The site on this SitI3 family protein from Paenibacillus posed a mixed chemical problem: hydrophobic side chains on strands lay beside loops rich in acidic and polar groups. An antibody Fv had to cover the former without burying the latter unpartnered. The structures and binding changes described here were predicted by computation, not observed.

Target sequence: MRIDETIGQLGFSIALIDTSDNPFGYESKFLSSDFKYNQSLNFRLDNDWDSIEGTKNILMVVFDIIDSTDSNFLFLHNDNECFYRVGGFLKINNEEGFWNRAEYRTFIETRDYQEMQ

Starting Fv: VH: EVQLVESGGGLVQPGGSLRLSCAASEFTVDDYLMSWVRQAPGKGLEWVSVIWVDGDTNYADSVKGRFTISRDSSKNTLYLQMNSLRAEDTAVYYCARPSSVPGFEYWGQGTLVTVSS VL: DIQMTQPPSPLFASVGDRVTITCRASQSIRTYLAWYQQKPGKAPKLLIYKASKLHSGVPSRFSGSGSETEFTLTISSLQPDDFATYYCQQSKEPPFTFGQGTKVEIK

Modelled complex:
């Protein structure tokens, strides 16, 4: 299922994709096996917006969703695997420095997380 | 239904080694974080070790450097290699796995390790 | 490391009593606390996660409360099946330490 609504006031559009018919997972660089998922939320930044503010708004929505469910998640920013939650445990990946930016970092500082080694 | 079955416990002399196994069914060991938890006779629960879905590991200070947690996806089995065993390592050893929440929902029946001359 | 402290065992109670078991963390764990029940010869059973969330299949007479460093497991009306040892465990960060346990015994 694809959501055609645009959250234009936040500087991005969103699509919800039902992947229940796909038996394959995402081939992760750092997880021990492929990440299995039955839904994908795809965010596209509005070219006319500041990319930092747009990404901050994406993270706001993402963490609101995460807080509302017990589901497993893998979050990607341009193929960078920024964090996962599996079994209720949040782990972040800062190999590319994504979390060095204060605007993004605030979303994990209020939560319990471990950093990938 | 999810099942965990520990094996490999027994009597061992101080300084000896032993490898515990935890055979899993109805899920893939690589897809979940998994832990070992022990309980000395008549005593409380003591967390021992975890292996994360990304392969990172953590250990209790009391076993660090002597115990190694690992898994073998081809056998769907979690392991605990115990070296330089001491009398205080005598315990029932459980393997445990969370579900979608922070907390260990699934436990094996335990396997007894006795370290004695 | 985060140390978890439970009051000395045993706690004596009768069927029908309201039973309160406390657990204290040496530093804030926010709400990342689990409660387990264990009977002799058996593996622990998860009762409560995230301090107050009742695990599936657990009777509603069990409840959890608290945050930060002070937590409470309450059994509203003790049943014969509830005589057991109860452990708290912090689920915030490794080492995922347990309290020493509180045994509920018949008065």
């Amino acid at each position: 299922m694809r959501i055609d609504e645009t959250i234009g006031q936040l500087g991005f559009s969103i699509a919800l994709i039902d992947t229940s018919d796909n038996p394959f997972g995402y081939e992760s660089k750092f997880l021990s096996s492929d990440f299995k998922y039955n839904q994908s939320l795809n965010f596209r930044l509005d070219n006319d917006w500041d990319s930092i503010e747009g990404t901050k708004n994406i993270l706001m929505v993402v963490f609101d969703i995460i807080d509302s469910t017990d589901s497993n998640f893998l979050f990607l920013h341009n193929d960078n695997e920024c964090f996962y939650r599996v079994g209720g445990f949040l782990k972040i990946n800062n190999e590319e420095g994504f979390w060095n930016r204060a605007e993004y970092r605030t979303f994990i500082e209020t939560r319990d997380y471990q950093e990938m080694q | 239904e999810v099942q965990l079955v520990e094996s490999g416990g027994g009597l061992v002399q101080p300084g000896g080694s032993l490898r515990l196994s935890c055979a899993a069914s109805e899920f893939t060991v690589d897809d979940y974080l998994m832990s070992w938890v022990r309980q000395a006779p008549g005593k409380g629960l003591e967390w021992v070790s975890v292996i994360w879905v990304d392969g990172d590991t953590n250990y209790a200070d009391s076993v660090k450097g002597r115990f190694t947690i690992s898994r073998d996806s081809s056998k769907n089995t979690l392991y605990l290699q115990m070296n330089s065993l001491r009398a205080e390592d005598t315990a029932v050893y459980y393997c445990a796995r969370p579900s979608s929440v922070p907390g260990f929902e699934y436990w094996g029946q335990g396997t007894l390790v006795t370290v004695s001359s | 490391d985060i140390q978890m402290t439970q009051p000395p065992s045993p706690l004596f109670a009768s069927v029908g009593d309201r039973v309160t078991i406390t657990c204290r963390a040496s530093q804030s764990i926010r709400t990342y606390l689990a409660w387990y029940q264990q009977k002799p010869g058996k593996a622990p059973k998860l009762l409560i996660y995230k301090a107050s969330k009742l695990h599936s299949g657990v009777p509603s007479r069990f409840s959890g409360s608290g945050s930060e460093t002070e937590f409470t497991l309450t059994i509203s009306s003790l049943q014969p099946d509830d005589f057991a040892t109860y452990y708290c465990q912090q689920s915030k960060e490794p080492p995922f330490t347990f309290g020493q346990g509180t045994k509920v015994e018949i008065k």

Numbering is sequential along each chain. Binder residues are marked HC (heavy chain) or LC (light chain), and unmarked residues belong to the target. The incumbent, initially the starting Fv, was the best design so far and the parent of each mutant.

The HC S99R/LC Y32F mutant was predicted to engage the target less strongly than the incumbent did. HC Ser99 had only grazed Gly87, while LC Tyr32 had rested against Asp112. The mutant could not be placed reliably, leaving both the bulky arginine and the missing hydroxyl as suspects.

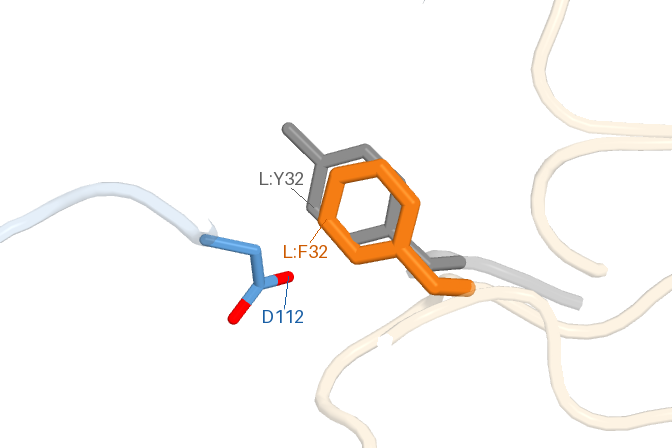
LC Y32F beside Asp112, with the old side chain gray, the new one orange and target residues blue. These views use one predicted model apiece and draw its polar contacts as dashes; the description keeps to bonds found in a majority of the models.

HC L33Y/LC R30S compromised the computed affinity. HC Leu33 had packed against Phe89, and LC Arg30 had made a salt bridge to Asp112 and a hydrogen bond to the Thr110 backbone. No dependable pose emerged, but serine lacks arginine's reach and charge, and tyrosine may have crowded Phe89.

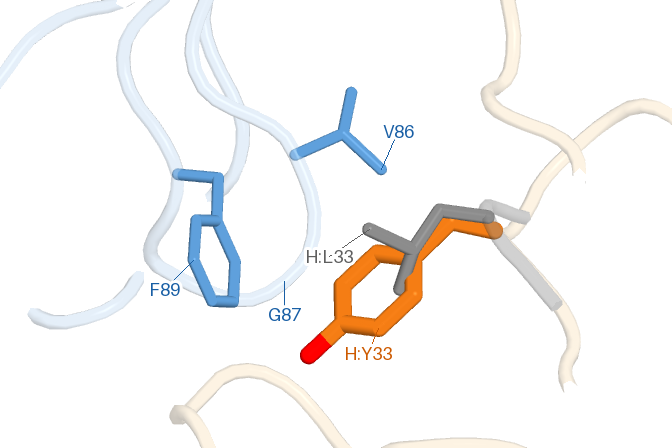
HC L33Y near Val86, Gly87 and Phe89.

HC N58L/S99H rendered the binder less potent in the model. HC Asn58 had no stable contact and HC Ser99 only a marginal one. With the new pose uncertain, the contacts did not explain the decline.

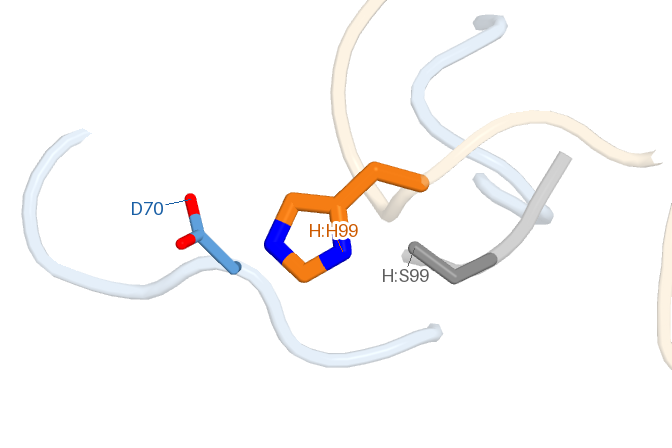
HC S99H near Asp70.

The HC P98A/LC E93K mutant was expected to bind less strongly than the incumbent. HC Pro98 had brushed Gly87 and Phe89, and LC Glu93 had brushed Gln114. The binding mode was unresolved, though removing proline could have loosened CDR-H3.

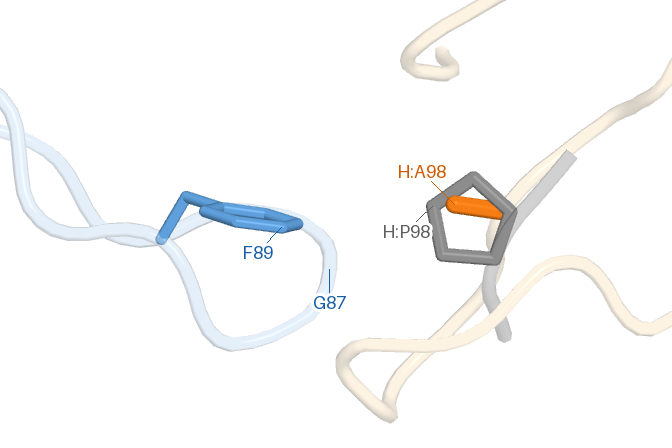
HC P98A near Gly87 and Phe89.

With HC D54G/D56E, predicted affinity fell. Both aspartates had formed salt bridges to Lys91. HC Asp54 had also hydrogen-bonded to Tyr84, and HC Asp56 to the Gln117 backbone. Deleting one carboxylate and extending the other plausibly upset this network, although no trustworthy structure showed it.

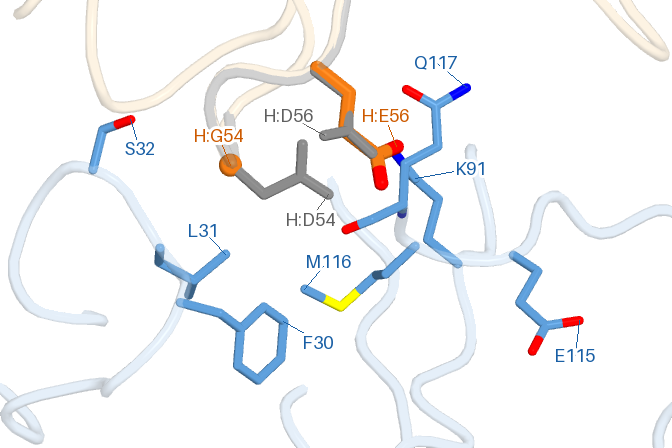
HC D54G/D56E laid onto the earlier pose, among Phe30, Leu31, Ser32, Lys91 and Glu115 to Gln117.

HC V53I/LC K92S made the binder more potent by prediction, and this mutant became the incumbent. HC Ile53 kept valine's packing against Leu31, Tyr84 and Val86 and its backbone hydrogen bonds to Ser32, perhaps filling that hydrophobic patch better. LC Ser92 replaced lysine's salt bridge to Asp112 with a hydrogen bond, and LC Ser91 gained contact with Phe89. Neither edit could be credited alone.

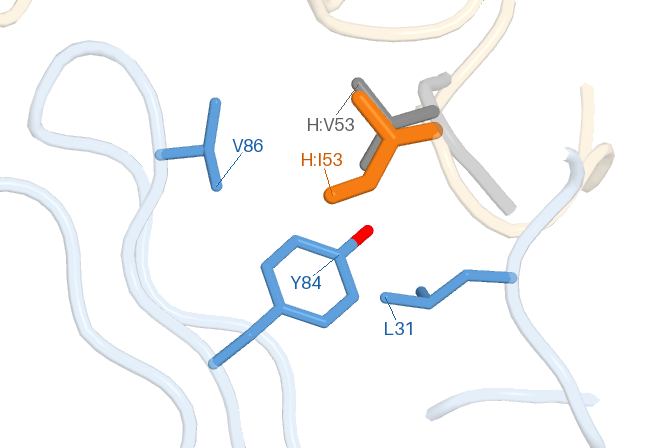
HC V53I against Leu31, Tyr84 and Val86.

The HC D54P mutant bound far less strongly than the incumbent in the model. The aspartate had bonded to Tyr84 and Lys91 and packed against both, as well as Met116. No reliable pose was found, but proline cannot supply those polar interactions and may also have distorted CDR-H2.

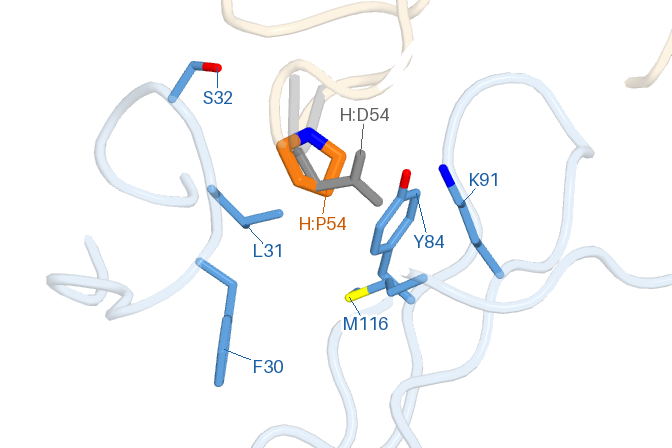
HC D54P laid onto the earlier pose, near Phe30, Leu31, Ser32, Tyr84, Lys91 and Met116.

HC S100D/LC Y32R severely compromised the predicted affinity. HC Ser100 had lain against Asp70, which might repel a new carboxylate. Arginine in place of LC Tyr32 offered Asp112 a complementary charge but surrendered the ring that had packed there. The mutant's placement was too uncertain to confirm either effect.

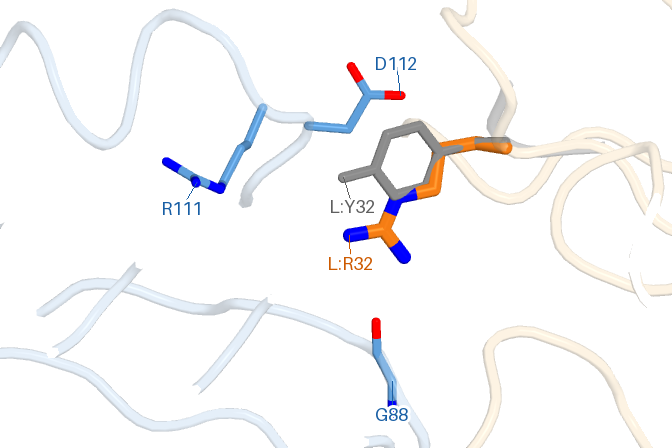
LC Y32R laid onto the earlier pose, near Gly88, Arg111 and Asp112.

HC I53G/LC Y32A left the binder far less potent by computation. The edits stripped away the side chains covering Leu31, Tyr84 and Val86 on one side and Asp112 on the other. Lost packing was the likely cause, though no convincing complex was obtained.

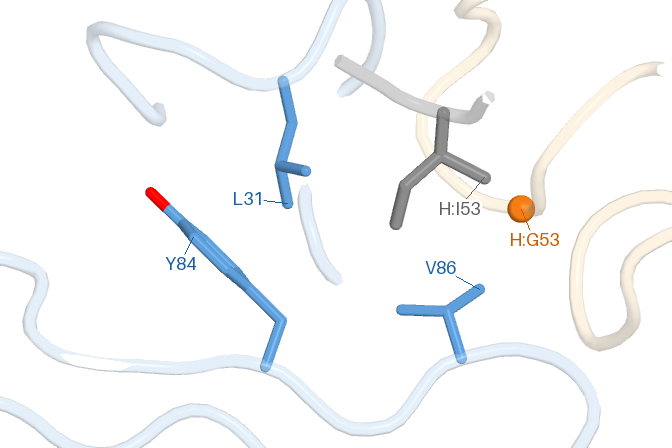
HC I53G beside Leu31, Tyr84 and Val86.

The HC L33F/S99R mutant was predicted to engage the target much more weakly than the incumbent, and its pose was indeterminate. Both edits added bulk, at HC Leu33 against Phe89 and at HC Ser99 near Gly87. Each position had now fared poorly with different larger residues, suggesting limited room, but neither had been changed alone.

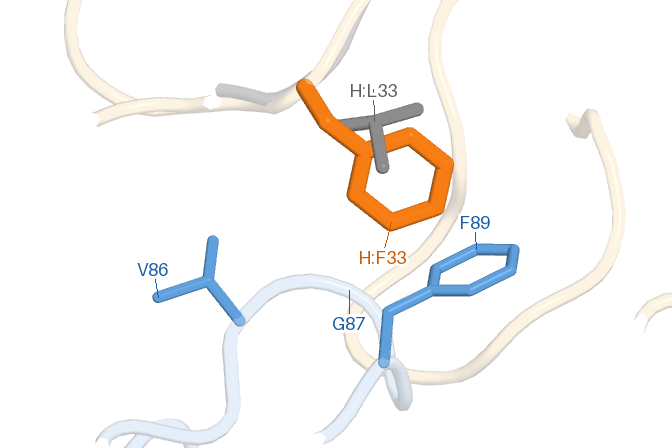
HC L33F laid onto the earlier pose, near Val86, Gly87 and Phe89.

HC I53F/G103M sharply reduced the modelled affinity and gave no credible pose. Phenylalanine may have been too large for the patch of Leu31, Tyr84 and Val86 that suited valine and isoleucine. HC Gly103 had made no lasting contact, but methionine there could have altered the shape of CDR-H3.

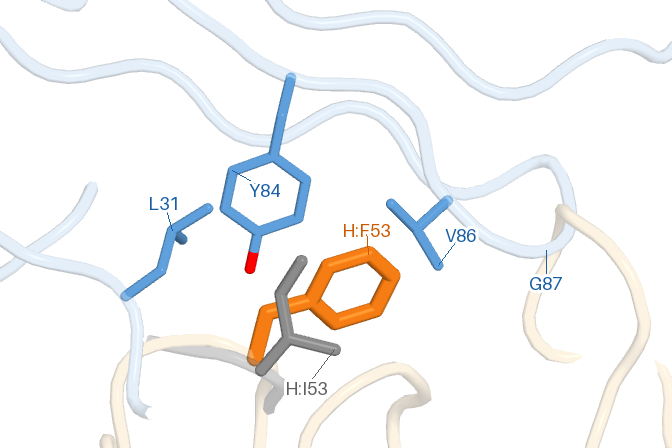
HC I53F laid onto the earlier pose, near Leu31, Tyr84, Val86 and Gly87.

HC D54Y/LC I29D rendered the binder far less potent in the prediction. Tyrosine removed the charge that HC Asp54 had paired with Lys91, as glycine and proline had done. LC Ile29 had scarcely reached Asp112, and its replacement put an acid into a normally buried loop position. Without a settled pose, either explanation remained possible.

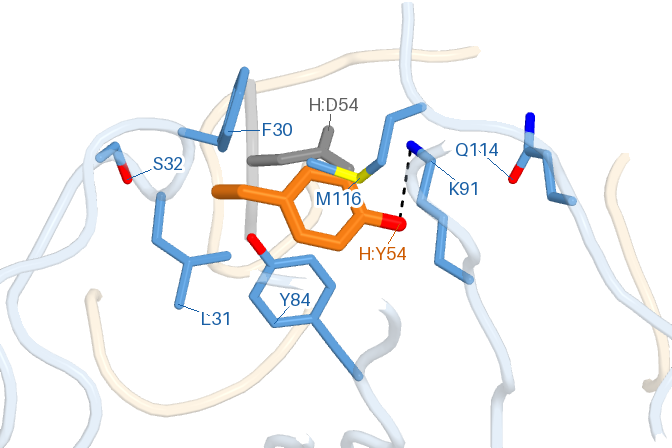
HC D54Y among Phe30, Leu31, Ser32, Tyr84, Lys91, Gln114 and Met116.

The LC I29M mutant was computed to bind more strongly than the incumbent and replaced it. The methionine made no persistent target contact, giving up even isoleucine's faint one with Asp112. Nearby, LC Tyr32 gained a hydrogen bond to the Gly88 backbone, while LC Arg30 lost its salt bridge to Asp112. The benefit was therefore probably indirect, through a repositioned CDR-L1.

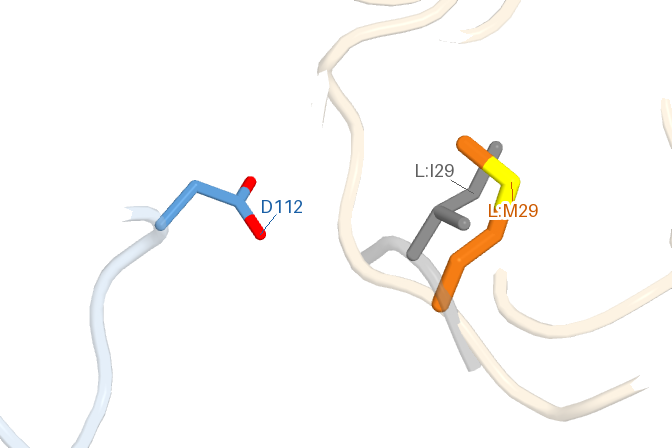
LC I29M near Asp112.

HC Y32I/S100N greatly improved the predicted affinity, and both edits were carried forward. HC Ile32 packed against Val86, where tyrosine had only skimmed Val86 and Asn72. HC Asn100 lay against Asp70 as serine had, without aspartate's charge. LC Thr31 gained backbone and side-chain hydrogen bonds to Asp112, and LC Tyr32 met Phe89. HC Asp56 lost its packing against Lys91, and HC Pro98 against Phe89. The Fv may have reseated as a whole, and the edits' shares could not be separated.

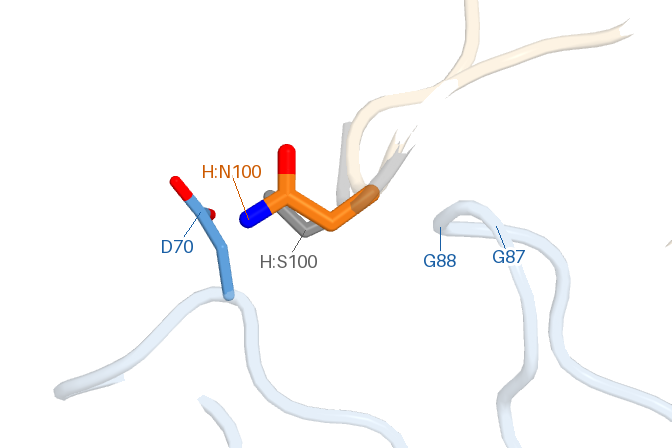
HC S100N near Asp70, Gly87 and Gly88.

LC E93K left the binder about as potent as before in the model, so the incumbent stayed. Lysine, like glutamate, only skirted Gln114, although LC Arg30 lost its hydrogen bond to the Thr110 backbone. This tolerance of charge reversal suggested that HC P98A had driven the earlier paired decline, albeit in a different background.

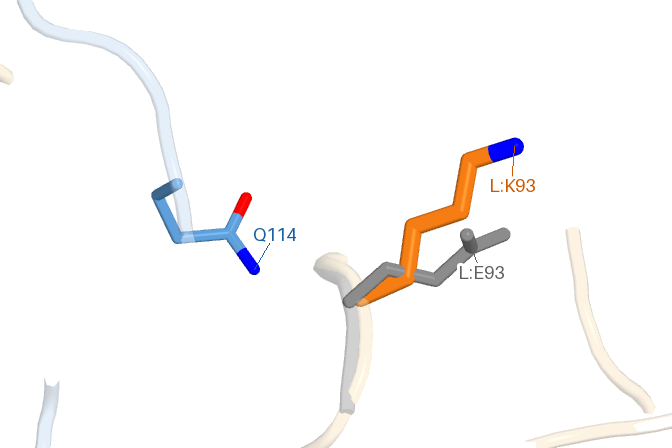
LC E93K beside Gln114.

The LC Y32W mutant was predicted to engage the target far less strongly than the incumbent did. Tryptophan packed against Asp112 and hydrogen-bonded to it, but lost tyrosine's bond to the Gly88 backbone and its packing against Gly88 and Phe89. LC Thr31 lost its bonds to Asp112, and LC Arg30 traded packing there for a salt bridge. Given that phenylalanine, arginine and alanine had also appeared in poorer mutants, this position seemed to need tyrosine's particular shape and hydroxyl.

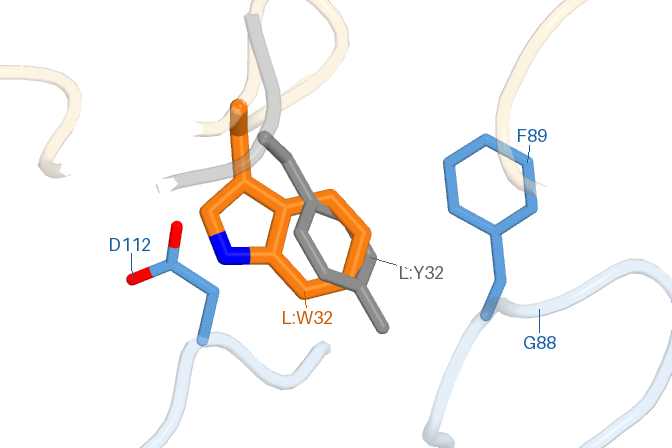
LC Y32W near Gly88, Phe89 and Asp112.

The best design overall combined HC Y32I/V53I/S100N with LC I29M/K92S. It had a confidently modelled interface and far stronger predicted binding than the starting Fv.

Final Fv: VH: EVQLVESGGGLVQPGGSLRLSCAASEFTVDDILMSWVRQAPGKGLEWVSVIWIDGDTNYADSVKGRFTISRDSSKNTLYLQMNSLRAEDTAVYYCARPSNVPGFEYWGQGTLVTVSS VL: DIQMTQPPSPLFASVGDRVTITCRASQSMRTYLAWYQQKPGKAPKLLIYKASKLHSGVPSRFSGSGSETEFTLTISSLQPDDFATYYCQQSSEPPFTFGQGTKVEIK

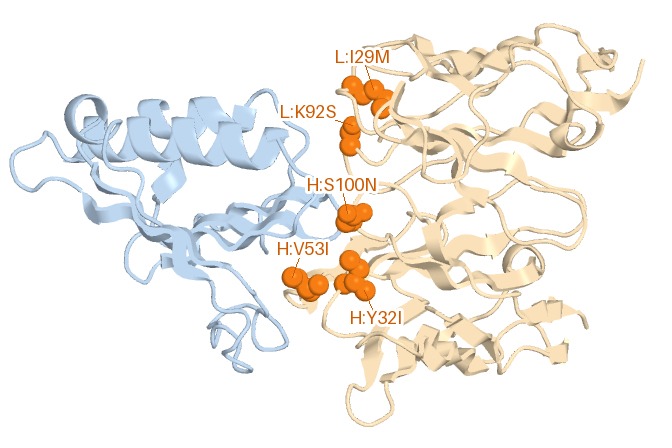
The final complex, with the target pale blue, the binder pale orange and the side chains changed from the start as orange spheres.

The predictions favored branched aliphatic side chains over the hydrophobic strands: isoleucine at HC 53 against Leu31, Tyr84 and Val86, isoleucine at HC 32 against Val86, and leucine at HC 33 against Phe89. HC Trp52 and LC Phe96, never varied, also covered Phe89. Lys91 was best served by aspartates at HC 54 and 56, and Asp70 by a neutral polar residue at HC 100.

Around Asp112, the predictions favored hydrogen bonds from LC Thr31 and LC Ser92, and the best design had no salt bridge there. Tyrosine at LC 32 linked that residue to Gly88 and Phe89, apparently helped by methionine at LC 29, while LC 93 tolerated either charge.

The clearest things to avoid were proline at HC 54 and tryptophan at LC 32, each tested alone. Paired edits also argued, less firmly, against other replacements at those positions, aromatics at HC 33 or 53, glycine at HC 53, bulk at HC 99, loss of HC Pro98 or LC Arg30, and an acid facing Asp70.